The target is the cyanophage baseplate Pam3 plug gp18 domain-containing protein.

Target sequence, possibly a single domain: MGISTIPLRAIASQSVNVILAGQPCTIDLRQRGGRQYLSLSLNGTPICQGVLLVNRSAIVRAAYTGFIGDIAVIDTQGDDAPEYTGWGTRWFLAFNDAV

Starting minibinder sequence: MKLVILFMVEDKNGELILIFIEKDENGKFRARYAKRKNGEDSEPKEISLDEAKKLLDKADLKEEYEEVLQ

All structures and binding effects described here, however plausible, are computed predictions rather than measurements.

## Variant 1: Phe20 and Glu64

Mutating the binder's phenylalanine 20 to methionine and glutamate 64 to arginine was predicted to be detrimental to binding, relative to the starting design. The mutations removed an aromatic ring from the second strand and reversed a charge in the second helix. Neither design had a reliable placement on the target, so contacts could not explain the difference.

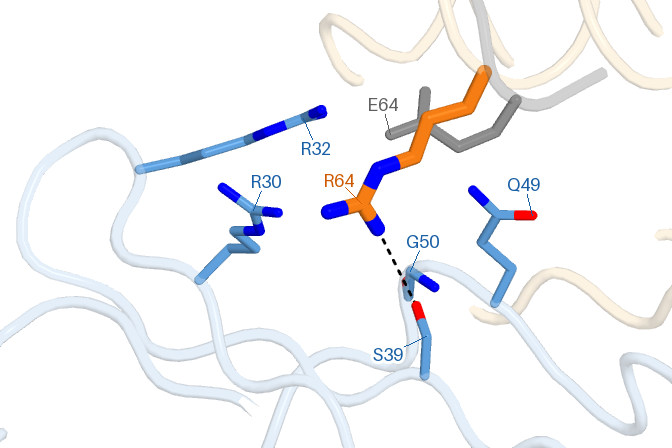
Glutamate 64 to arginine near target Arg30, Arg32 and Gln49, with the old side chain gray, the new one orange and target residues blue. Dashes in these pictures mark polar contacts in a single prediction; the text counts only contacts that most of the models share.

## Variant 2: Glu64

Carrying glutamate 64 to glutamine, the binder formed a weaker predicted interaction than the current lead, still the starting design. Glutamine kept glutamate's shape without its charge, but the binding geometry remained too uncertain to interpret.

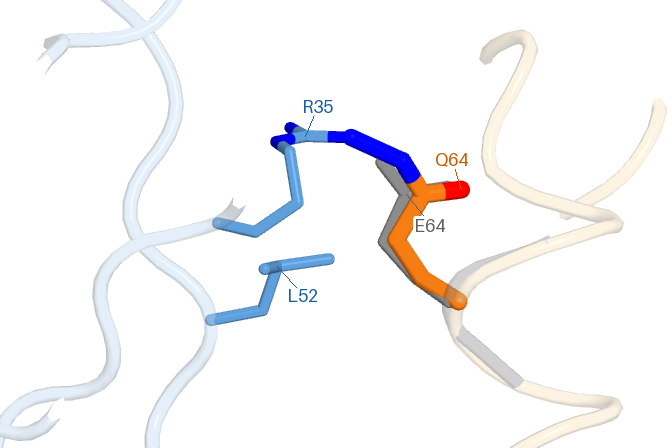
Glutamate 64 to glutamine, with the old binder overlaid on the new pose, near target Arg35 and Leu52.

## Variant 3: Asp41

Here mutating aspartate 41 to leucine lowered predicted binding. An acidic loop residue became hydrophobic, again without a dependable pose to show why it mattered.

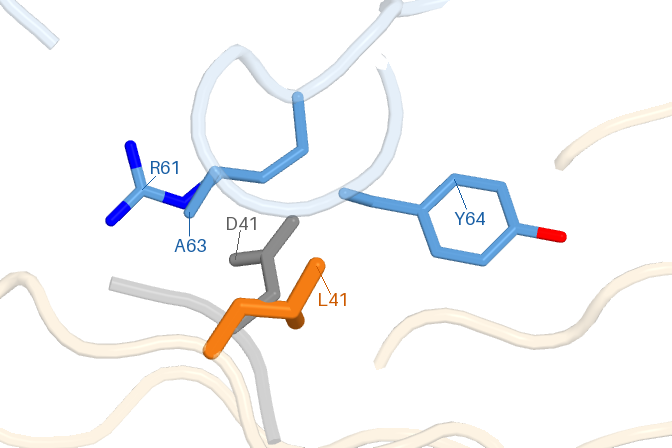
Aspartate 41 to leucine, with the old binder overlaid on the new pose, near target Arg61, Ala63 and Tyr64.

## Variant 4: Glu64

Glutamate 64 to arginine, on its own, was expected to harm binding relative to the current lead. The pose stayed unresolved, but both replacements tried here had removed a negative charge, hinting that the acid was useful.

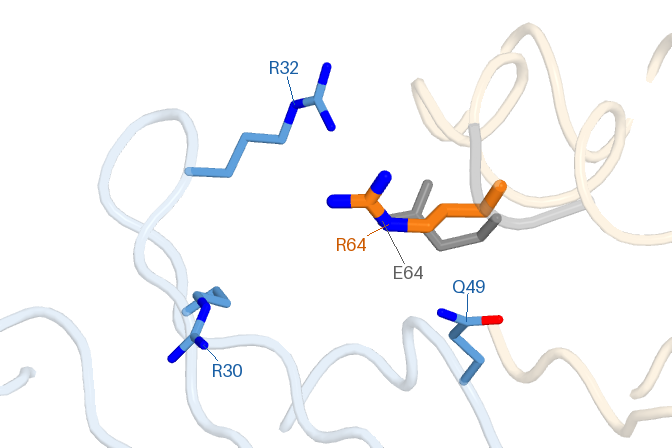
Glutamate 64 to arginine beside target Arg30, Arg32 and Gln49.

## Variant 5: Leu3

With leucine 3 mutated to proline, the binder's modelled interaction was stronger than the starting design's, and this variant became the current lead. Pro3 made no consistent contact with the target, so the benefit was probably indirect. Proline restricts backbone rotation and may have steadied the loop leading into the first strand.

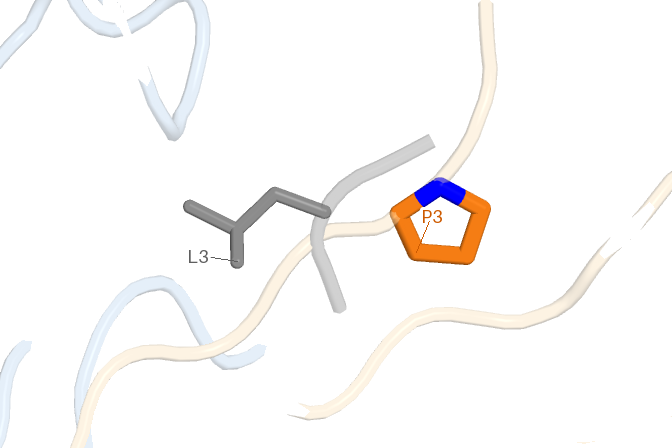
Leucine 3 to proline, with the old binder overlaid on the new pose and no target residue near enough to draw.

## Variant 6: Glu10 and Arg36

Together, glutamate 10 to leucine and arginine 36 to glutamine sharply lowered predicted binding. In the current lead, Glu10 formed a salt bridge with target Arg35 and rested against target Leu52. Binder Arg36 hydrogen-bonded to target Ser57 and the backbone of Ala58, despite lying against the similarly charged Arg61.

The variant no longer had a reliable pose. Leucine cannot form a salt bridge and glutamine has less reach than arginine, so either mutation could have been responsible.

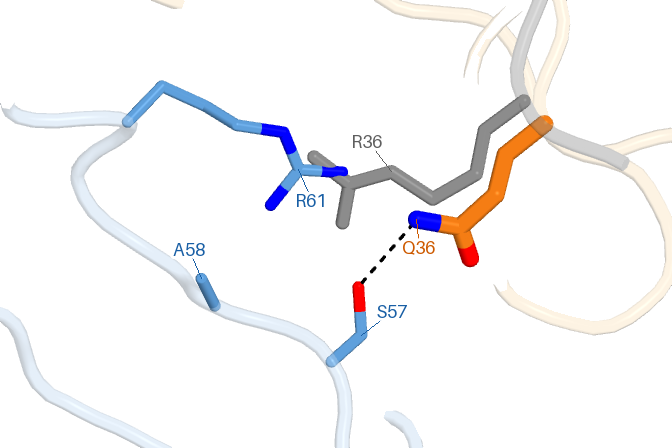
Arginine 36 to glutamine near target Ser57, Ala58 and Arg61.

## Variant 7: Leu16 and Asp60

Leucine 16 to arginine, combined with aspartate 60 to leucine, was predicted to be highly detrimental. Binder Leu16 had made a hydrophobic contact with target Val54, while Asp60 held target Arg32 through a salt bridge and a backbone hydrogen bond. The mutations put a charge at a nonpolar contact and removed one from an ion pair. Either might explain why the pose became uncertain.

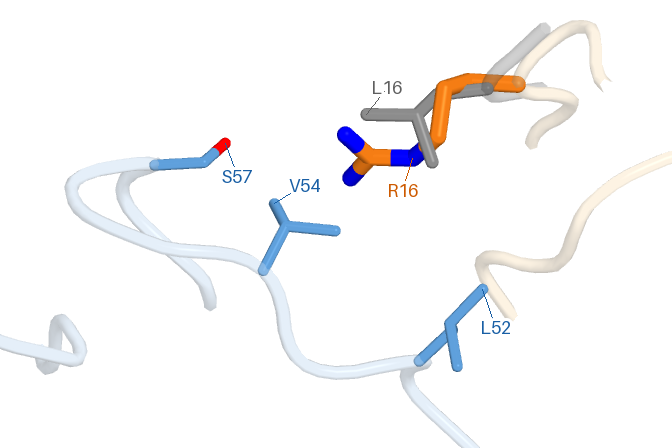
Leucine 16 to arginine near target Leu52, Val54 and Ser57.

## Variant 8: Leu6

Carrying leucine 6 to proline, the binder formed a far stronger predicted interaction than the current lead, which it replaced. Leu6, in the first strand, had made backbone hydrogen bonds with target Ile47 and Gln49 and touched Val51. Proline, which has no backbone NH to donate, kept only the Gln49 bond, and its ring settled against target Cys48 and Thr65.

The binder's second helix also engaged: Glu63 gained a salt bridge with target Arg32, and Glu67 and the backbone of Glu64 hydrogen-bonded to target Gln49. Binder Pro44 lost contact with target Tyr64. A better seating of the whole binder seemed to outweigh the losses.

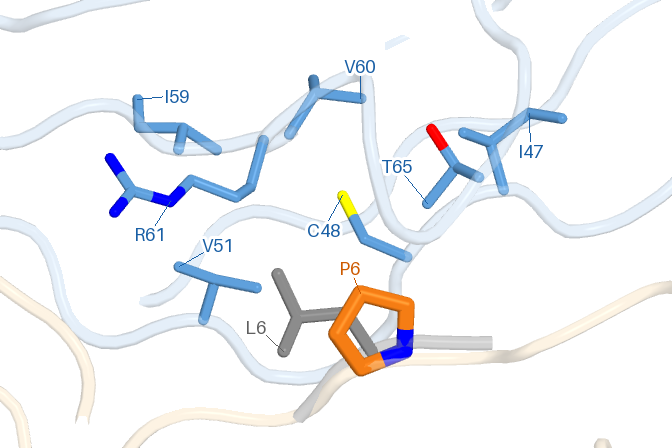
Leucine 6 to proline among target Ile47, Cys48, Val51 and Thr65.

## Variant 9: Asp60

Here aspartate 60 to glycine kept predicted binding about steady, and it was not carried forward. In the current lead, this loop residue lay against target Arg32 and hydrogen-bonded to it through the backbone. Glycine preserved that bond, suggesting that the side chain added little in this pose. Elsewhere, contact with target Gln49 was lost by binder Ile5 and gained by Glu64.

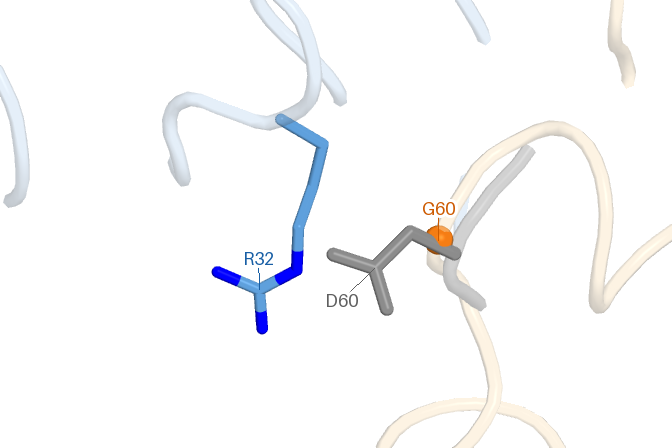
Aspartate 60 to glycine beside target Arg32.

## Variant 10: Ile5 and Met8

Isoleucine 5 to tyrosine with methionine 8 to valine was expected to be very damaging relative to the current lead. Binder Ile5 had lain along target Pro46, Ile47, Cys48 and Gln49, whereas tyrosine touched only Pro46. Val8 retained methionine's backbone bonds with target Gly50 and Leu52 and its contact with Val51.

Binder Glu64 lost its backbone bond to target Gln49, though it gained a salt bridge with target Arg30, and binder Leu18 met target Tyr64. The bulky tyrosine was the likelier cause, but neither mutation was tested alone.

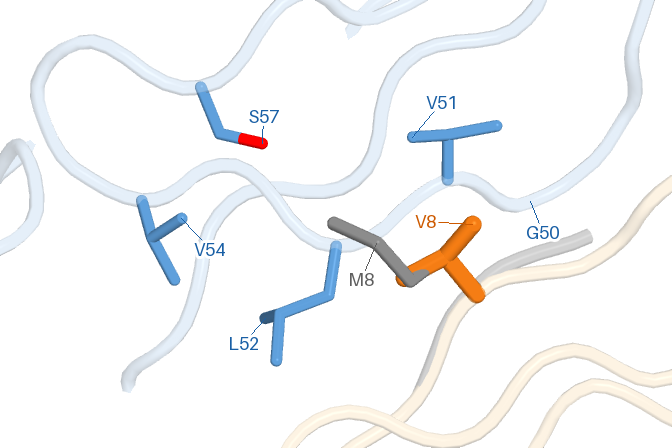
Methionine 8 to valine alongside target Gly50, Val51 and Leu52.

## Variant 11: Leu61

With leucine 61 mutated to methionine, the binder's computed interaction was much weaker than the current lead's. Both side chains reached from the second helix to target Tyr37 and Gly50, so local contacts did not explain the drop. Binder Glu64 again lost its backbone bond to target Gln49, suggesting that branched leucine positioned the helix better than flexible methionine.

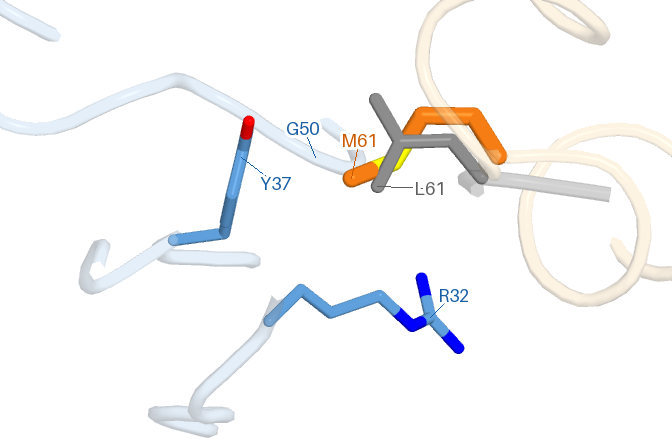
Leucine 61 to methionine near target Arg32, Tyr37 and Gly50.

## Variant 12: Val4 and Gly39

Here valine 4 to proline and glycine 39 to asparagine raised predicted binding, and both entered the current lead. Binder Val4 had only grazed target Ile47, Tyr64 and Thr65, and proline still brushed the first two. Gly39 had no lasting contact, but Asn39 hydrogen-bonded to the backbone of target Ala58 and made both side-chain and backbone bonds to target Arg61. These bonds offered a plausible explanation, although loop stiffening by proline could also have contributed.

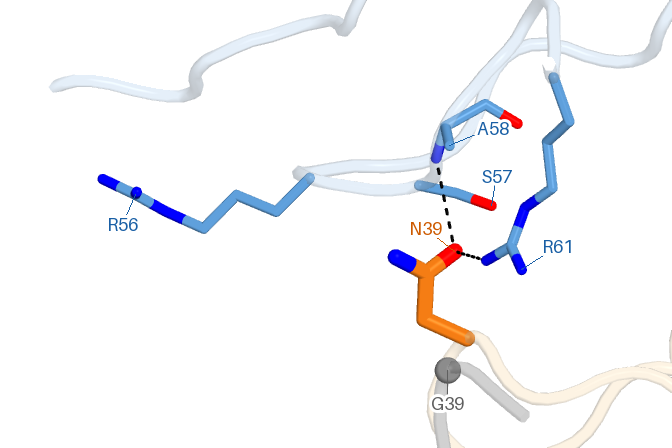
Glycine 39 to asparagine near target Ser57, Ala58 and Arg61.

## Variant 13: Met8 and Leu18

Methionine 8 to glutamine with leucine 18 to isoleucine was predicted to be roughly neutral, leaving the current lead unchanged. Binder Gln8 kept methionine's contacts and added hydrogen bonds to target Arg61 and the backbone of Leu52. Position 18 exchanged a glancing contact with target Tyr64 for one with target Arg61, which binder Phe20 now also touched. However, binder Asp41 lost its hydrogen bond and contact with target Tyr64, so gains and losses may have cancelled.

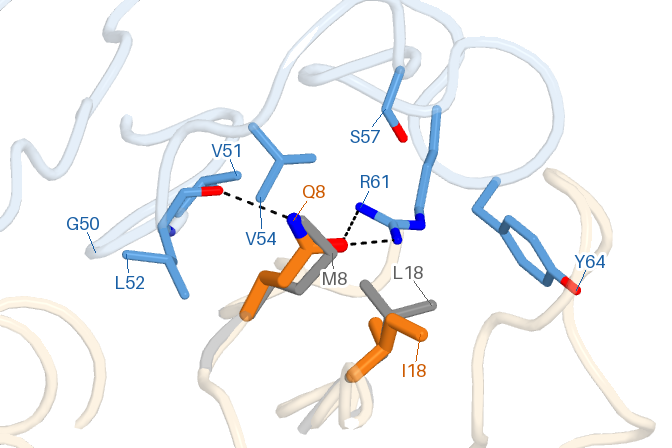
Methionine 8 to glutamine and leucine 18 to isoleucine near target Val51, Leu52, Arg61 and Tyr64.

## Variant 14: Glu64

Carrying glutamate 64 to glutamine, now in a well-defined complex, the binder formed a far weaker predicted interaction than the current lead. Its salt bridge with target Arg32 became a simple hydrogen bond, and its backbone bond to target Gln49 disappeared. Because the two side chains are so similar in shape, the negative charge was probably what mattered.

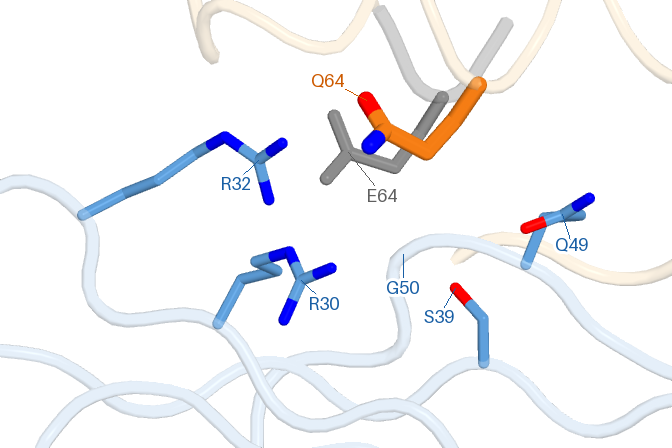
Glutamate 64 to glutamine beside target Arg30, Arg32 and Gln49.

## Variant 15: Ile5 and Ile17

Here isoleucine 5 to valine and isoleucine 17 to valine left modelled binding about level, and neither was kept. The shorter Val5 gave up target Pro46 but still touched Cys48 and Gln49, apparently the more important contacts. Binder position 17 had no regular target contact with either side chain.

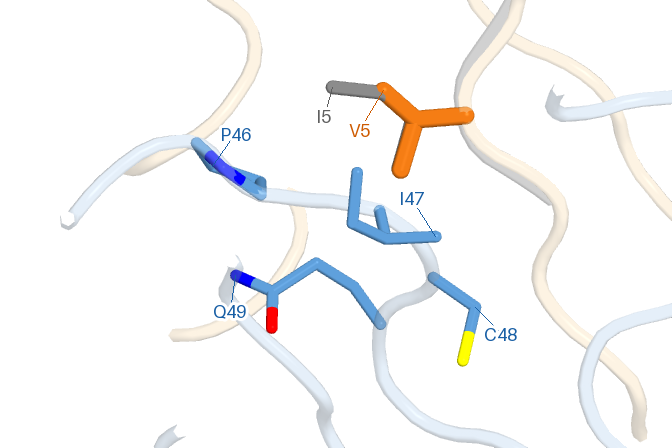
Isoleucine 5 to valine along target Pro46, Ile47, Cys48 and Gln49.

## Variant 16: Phe20 and Ile47

Phenylalanine 20 to leucine with isoleucine 47 to methionine was expected to benefit binding, and the variant became the current lead. Binder Leu20 rested against target Tyr64 as phenylalanine had, while binder position 47 had no stable contact before or after. Binder Leu18 gained firmer contact with target Tyr64, and Asn39 with target Ser57. The smaller leucine may have let the surfaces fit more closely, though the two mutations were not separated.

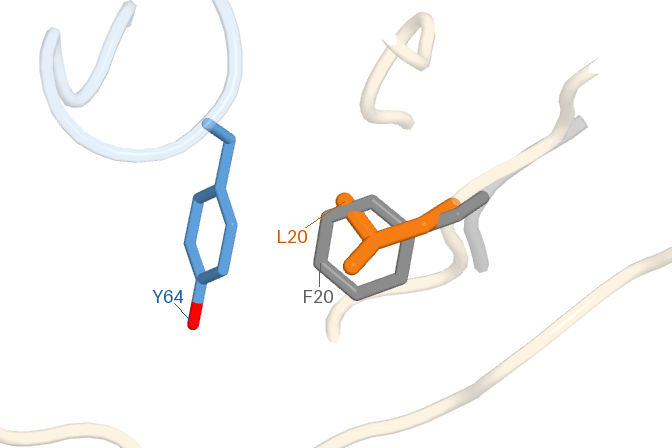
Phenylalanine 20 to leucine against target Tyr64.

## What the predictions favor

Variant 16 was the best overall, with a confidently modelled interface and far stronger predicted binding than the start. It carried prolines at positions 3, 4 and 6, plus Leu20, Asn39 and Met47.

Final sequence: MKPPIPFMVEDKNGELILILIEKDENGKFRARYAKRKNNEDSEPKEMSLDEAKKLLDKADLKEEYEEVLQ

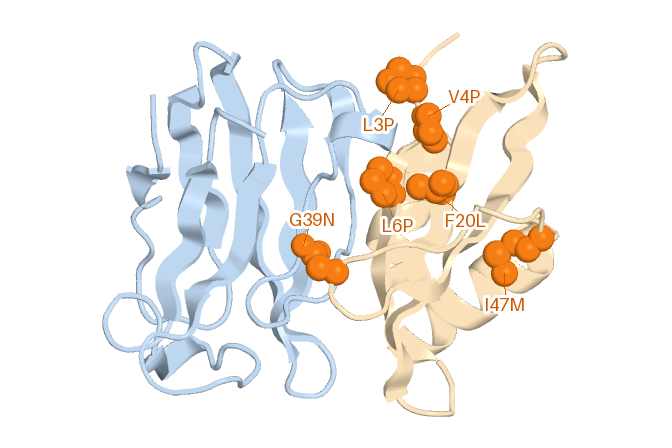
The final complex, with the target pale blue, the binder pale orange and side chains that differ from the start as orange spheres.

The predictions favored a binder strand paired with the backbone of target Gln49, Gly50 and Leu52. Proline suited binder position 6, against target Cys48 and Thr65, and position 5 accepted isoleucine or valine. Position 8 kept its backbone bonds with all three side chains tried.

Leucines supplied the main hydrophobic contacts: binder Leu16 against target Val54, Leu18 and Leu20 against target Tyr64, and Leu61 against target Tyr37 and Gly50. Acids matched the target's arginines, with binder Glu10 facing Arg35, Asp41 facing Arg61, Glu63 facing Arg30 and Arg32, and Glu64 facing Arg32. Binder Arg36 and Asn39 provided hydrogen bonds around target Ser57 and Ala58.

The predictions argued most clearly against removing the charge of binder Glu64 or replacing Leu61 with methionine, and also disfavored leucine at position 41. On weaker evidence from paired mutations, they discouraged a bulky ring at position 5, a charge at 16, and the loss of Glu10 or Arg36.